Editing a nanobody against CcmA

The target is the cell shape determination protein CcmA from Chloroflexota, possibly a single domain of it.

Target sequence: MFQLFRRKQLALEHIETVIGPNTSFEGHLKCDGNIRIDGVCHAGTIETLGNVVVAHDGRVMANIIAENVSVAGEVHGAIFARGRLEILSTGRVLGDVQVSNFYKDDGAILSGNLVMKGQQEALLQLETAQGILPSHENT

Starting nanobody, numbered sequentially along the chain: EVQLVESGGGQVETGGSLRLSCQASGSLPSDTWMAWFRQRPGKEREFVATIDWDDGTVTYGSSVKGRFTISRDNAKSTVYLQMNSLKPEDTAVYYCYAYDSKTMSWGQGTQVTVSS

The predicted pose of the binder on its target:
């Protein structure tokens, strides 16, 4: 259950990589730490074990794979966050999203499919308890 | 480090079926999710399907939903992709991927070619 009355904004305490506002990067970016994107990323995948912040002026035309993701700019591509995706009021995400937790401010745009881990996990538990055992043999 | 080895690629006619396998080199942590991505000629890698290693939660890309099925065998450290009703636009290199809190690993890819 989400705490709808308490909004947590993603903060990057230690940043491994910054794509600056006057930078255009093209390719596959891989690191273990946090990434902040103030500039443009094209083509490929941005993947990290850490968190990704797409700042207000950030523009990403690539897939993002990360622990947590915060979007104030634009993302045209798929986002896979093992934890949380938040889309801030100025954020625009066009693409499919798979996350464990999702938050969207008023004014934010998500255009694409959203799949959350909690939904499938809850349905699996319900099926095991109720319907998949009509003979009570689910071994 | 986890090594991923894909197999099962090949050539098949439109409407046919193919099953891909991806075997990991060791036991996978329970917080792993595994995925298939594909790269069509001249295109970027795109998401195909994911499976949570622990609870089996699956996610599919819209272009393959209803035609492809991802599954896993935890004892064999293996993930599968059953591809049915194949179309020429499914022609791509298919990559296995594993992500957990400590590692990110790609396989080398396996070619799938769907002919008319």
């Amino acid at each position: 259950m989400f705490q709808l009355f308490r909004r947590k904004q993603l903060a990057l305490e230690h940043i491994e990589t910054v794509i600056g506002p006057n930078t255009s990067f093209e390719g596959h970016l891989k690191c273990d730490g946090n990434i902040r994107i103030d500039g443009v990323c094209h083509a490929g995948t941005i993947e990290t074990l850490g968190n990704v912040v797409v700042a207000h002026d950030g523009r990403v035309m690539a897939n993002i794979i990360a622990e947590n993701v915060s979007v104030a700019g634009e993302v045209h591509g798929a986002i896979f966050a093992r934890g949380r995706l938040e889309i801030l009021s100025t954020g625009r995400v066009l693409g499919d999203v798979q996350v464990s937790n999702f938050y969207k401010d008023d004014g934010a745009i998500l255009s694409g499919n959203l799949v959350m881990k909690g939904q499938q996990e809850a349905l699996l538990q319900l099926e095991t308890a109720q319907g998949i055992l009509p003979s009570h043999e689910n071994t | 480090e986890v090594q991923l080895v894909e197999s099962g690629g090949g050539q098949v006619e439109t409407g046919g079926s193919l099953r891909l396998s991806c075997q990991a080199s060791g036991s996978l942590p329970s917080d792993t999710w595994m995925a298939w991505f594909r790269q069509r000629p001249g295109k970027e890698r795109e998401f195909v399907a994911t499976i949570d290693w622990d609870d089996g939660t699956v996610t599919y890309g819209s272009s393959v939903k209803g035609r492809f099925t991802i599954s896993r065998d935890n004892a064999k450290s293996t993930v599968y992709l059953q591809m049915n009703s194949l179309k020429p636009e499914d022609t791509a290199v298919y990559y296995c991927y594993a992500y957990d809190s400590k590692t990110m690993s790609w396989g080398q890819g396996t070619q799938v070619t769907v002919s008319s």

All structures and changes in binding described here come from computation, not measurement.

1. If D55N and Y97N are built into the starting design, our first baseline, the target is predicted to find it a far looser partner. Binder D55, in CDR2, lies against the like-charged target E121, while Y97, in CDR3, hydrogen-bonds to target E47 and rests on I65. The candidate has no reliable pose. Losing the tyrosine's reach and ring could be costly, but the two edits cannot be judged separately.

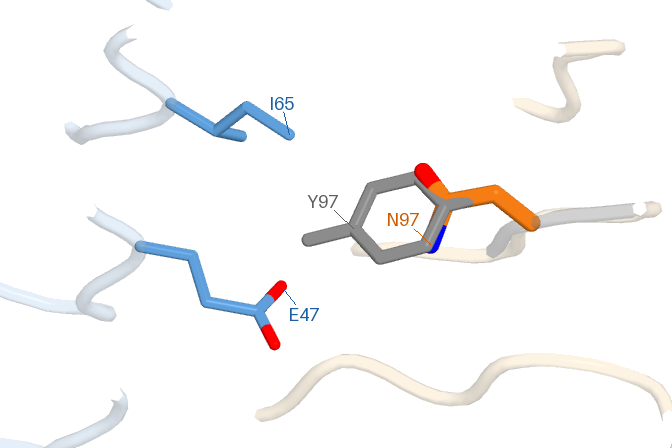
Y97N near target E47 and I65, with the old side chain gray, the new one orange and target residues blue. The close-ups each come from a single predicted structure, whose polar contacts are dashed; only those that persist from model to model count as bonds in the text.

2. The predicted effect of T57S with Y99K on binding is unfavorable. Binder Y99, in CDR3, hydrogen-bonds to the backbone of target T48 and E67 and packs against T48, L49, I65, A66 and R82. Lysine keeps the packing on L49, I65 and A66 but loses the rest. In CDR2, T57 grazes target K117, Q120 and E121, and serine grazes only Q120. The lost tyrosine contacts are the likelier cause, though neither edit is isolated.

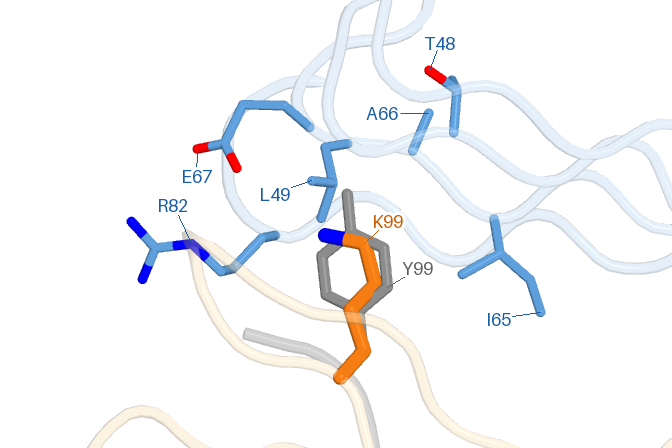
Y99K beside target T48, L49, I65, A66, E67 and R82.

3. Following S101F and K102M, the target is expected to be bound far worse than by the baseline. Both CDR3 residues sit at the edge of the interface: S101 brushes target L49 and R82, and K102 brushes L49. The candidate swaps these polar side chains for hydrophobic ones and yields no dependable complex. Such light contacts do not explain so large a loss.

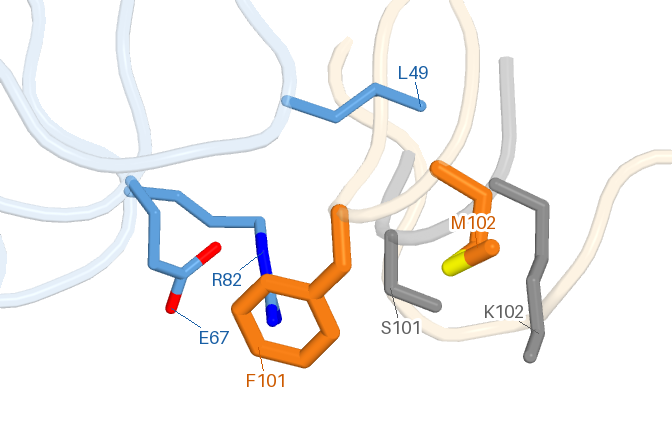
S101F and K102M near target L49, E67 and R82.

4. For S101G alone, predicted affinity declines steeply from the baseline. Serine makes only glancing contact with target L49 and R82, yet with glycine the binder finds no convincing placement. Glycine allows more backbone conformations, so it may loosen the CDR3 loop that presents Y99 and M104.

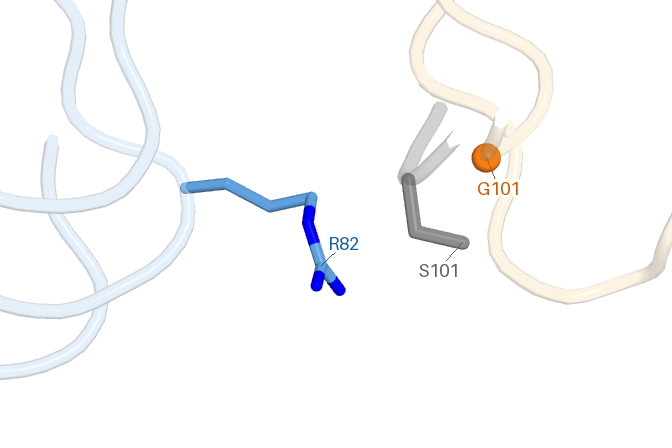
S101G near target R82.

5. With M104S, the binder is modelled as a much looser partner. Binder M104, in CDR3, lays its long, flexible side chain across target K30, E47, T48 and L49, while its backbone hydrogen-bonds to K30. The candidate has no trustworthy pose. Serine could in principle keep the backbone bond, which suggests that methionine's packing is what it cannot replace.

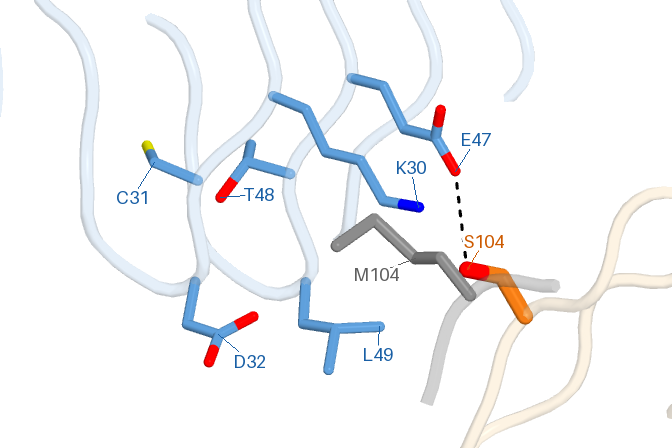
M104S beside target K30, C31, D32, E47, T48 and L49.

6. The computed effect of T57L with S101M is strongly unfavorable. Binder T57 just reaches target K117, Q120 and E121, and S101 skims L49 and R82. No reliable complex emerges with the larger, hydrophobic replacements. These largely polar margins may offer them little to bury against, but either edit could be responsible.

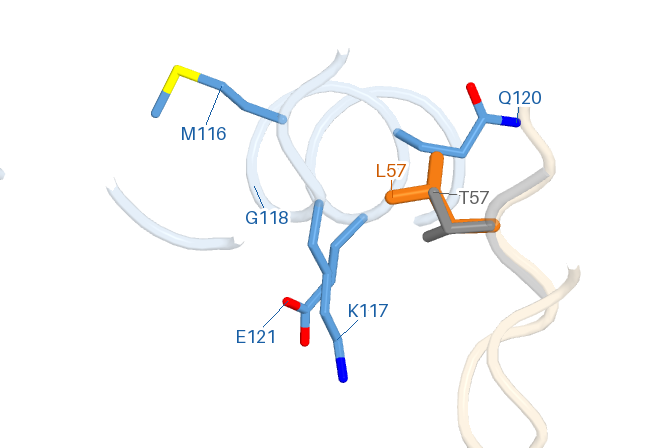
T57L near target M116, K117, G118, Q120 and E121.

7. After D55R, the target is predicted to be bound far less well. Binder D55 sits close to the negative target E121, so reversing its charge looks attractive on paper, but the candidate has no credible pose. Target K117 is also nearby, forming a salt bridge with binder D52. Arginine may repel that lysine or crowd the loop.

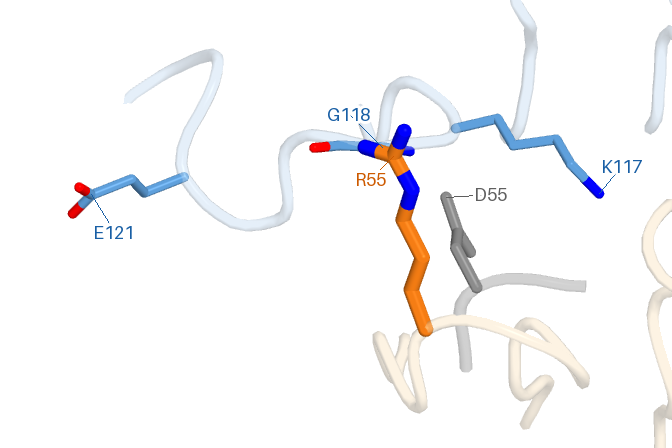
D55R near target K117, G118 and E121.

8. Modelled affinity for Y99I falls far below the baseline, and the binder's placement becomes uncertain. Isoleucine is hydrophobic, but it has neither the flat ring that spreads over target L49, I65 and A66 nor a hydroxyl to offer the backbone of T48 and E67. Taken with the lysine candidate, this suggests that the site needs tyrosine's combination of shape and hydrogen bonding.

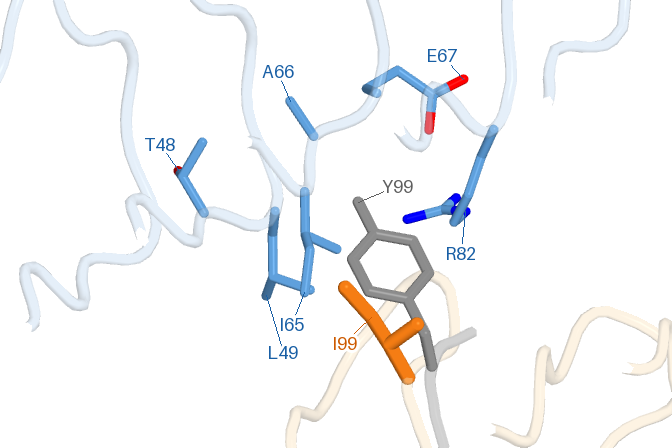
Y99I beside target T48, L49, I65, A66, E67 and R82.

9. If T50L and V58L are introduced into CDR2, the target is expected to find the binder a tighter partner. Binder position 50 packs against target F80 as either threonine or leucine. V58 lightly touches target V115 and Q120, and L58 touches only V115. These similar contacts do not explain the gain, and neither edit can claim it alone. Both are carried forward into the new baseline.

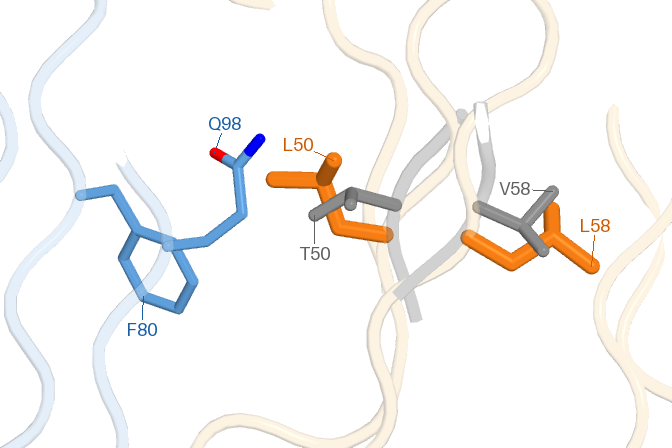
T50L and V58L with target F80 and Q98.

10. The predicted effect of D54A on this baseline is unfavorable. Binder D54, in CDR2, only grazes target K117, and alanine makes no lasting contact. The neighboring binder D55, which in this baseline forms a salt bridge with K117, loses it too. D54 therefore seems to help indirectly, perhaps by shaping the loop or adding negative charge around the lysine.

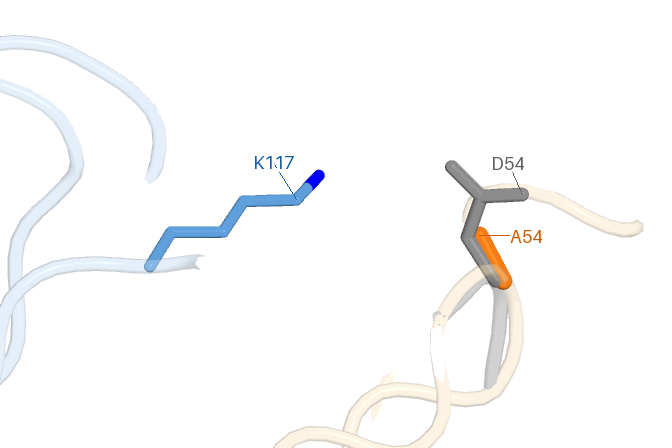
D54A near target K117.

11. Following S101D, the target is predicted to be bound about as well as before. Serine here brushes target L49, while aspartate brushes L49 and R82 without forming a salt bridge. A small polar side chain appears acceptable at this edge, where candidates with glycine, phenylalanine or methionine fared poorly on the earlier baseline. The edit is not kept.

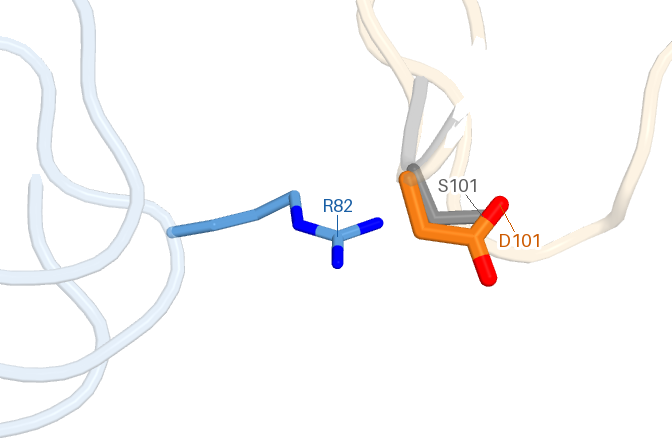
S101D near target R82.

12. With W33F and D54I, computed affinity drops sharply from the baseline. Binder W33, in CDR1, covers target I65, F80, A81 and R82, and D54 lies at the fringe of K117. The candidate gives no dependable pose. Phenylalanine offers a smaller surface than tryptophan, and isoleucine removes a charge whose loss was already costly with alanine, so both may contribute.

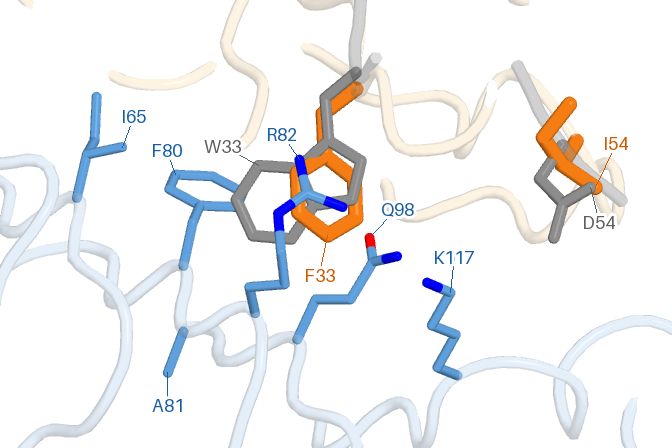
W33F and D54I with target I65, F80, A81, R82, Q98 and K117.

13. Given L50G, the binder is predicted to become a tighter partner. Leucine packs against target F80, whereas glycine makes no steady contact, and the surrounding interface rearranges. Binder W33 and D52 gain hydrogen bonds to target Q98, and W33 gives up its packing on A81 and R82. Framework F47 moves from target F80 to A78. Removing the side chain may give the binder room to settle into this arrangement. G50 joins L58 in the baseline.

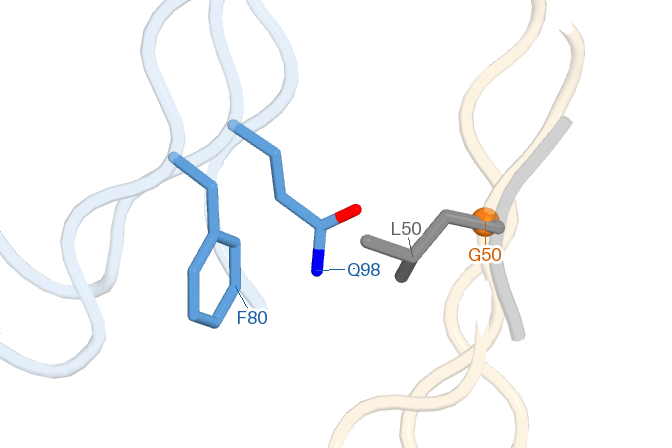
L50G near target F80 and Q98.

14. The modelled effect of M104K is strongly unfavorable. Binder M104 still packs on target K30, E47, T48 and L49 and bonds to K30 through its backbone, but with lysine no reliable pose is found. Lysine has comparable length, yet would bring a positive charge into a packed site beside K30. Together with the serine result, this points to a need for a side chain that is both long and nonpolar.

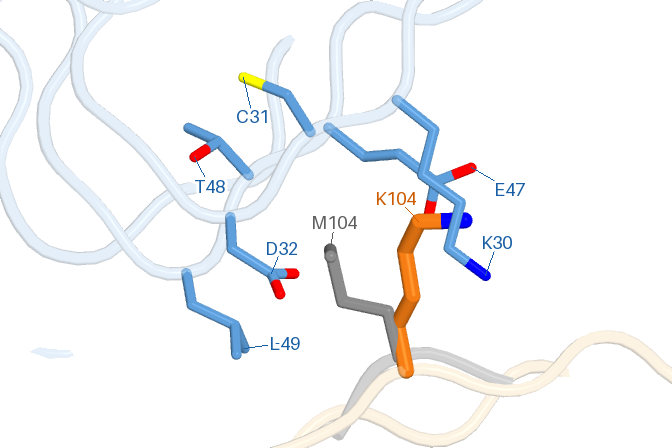
M104K beside target K30, C31, D32, E47, T48 and L49.

15. After D55N alone, the target is expected to be bound far worse than by the baseline. Binder D55 forms a salt bridge with target K117, while asparagine loses it and merely brushes G118. The two side chains are nearly the same size, so the negative charge is probably what matters, in keeping with the arginine result.

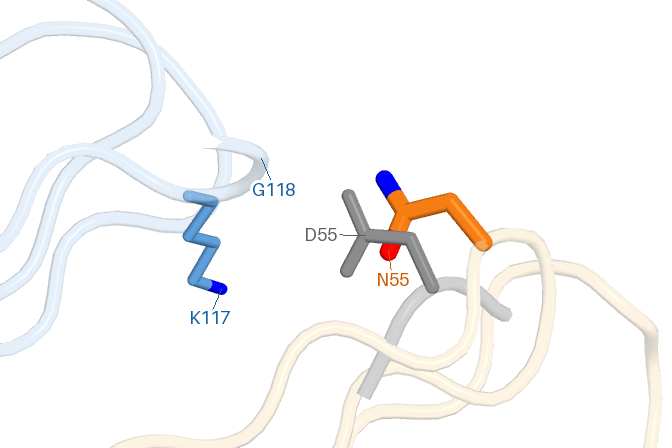
D55N near target K117 and G118.

The best design overall is candidate 13, which differs from the start by T50G and V58L. It is predicted to bind far better than the starting nanobody, with moderate confidence in the modelled interface.

Final sequence: EVQLVESGGGQVETGGSLRLSCQASGSLPSDTWMAWFRQRPGKEREFVAGIDWDDGTLTYGSSVKGRFTISRDNAKSTVYLQMNSLKPEDTAVYYCYAYDSKTMSWGQGTQVTVSS

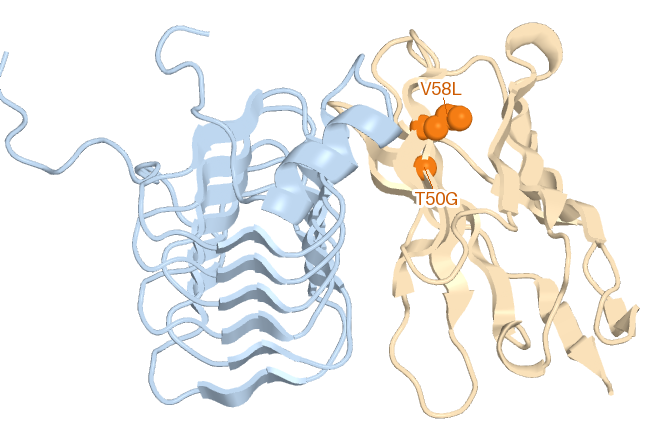
The whole final complex, with the target pale blue, the binder pale orange and side chains that differ from the start as orange spheres.

For this target, the predictions favor a CDR3 that packs closely against the surface around target E47, T48, L49 and I65. Binder position 99 suits tyrosine, for its ring and its hydrogen bonds to the target backbone, and position 104 suits the long, uncharged methionine. Binder Y97 and framework W106 supply hydrogen bonds to target E47, although neither was changed on its own.

The predictions also favor negative charge around target K117, which forms salt bridges with binder D52, D54 and D55 in the final model. Binder W33 packs on target F80 and joins D52 and T59 in hydrogen-bonding to Q98, while binder D31 pairs with target R82. Glycine is preferred to leucine at binder position 50. L58 is retained, but its own contribution is unknown.

The changes to avoid, by these predictions, are neutralizing binder D54 or D55, reversing the charge of D55, and shortening or adding charge to Y99 or M104. Binder position 101 is best kept small and polar: even a residue that hardly meets the target can have a large effect on predicted binding.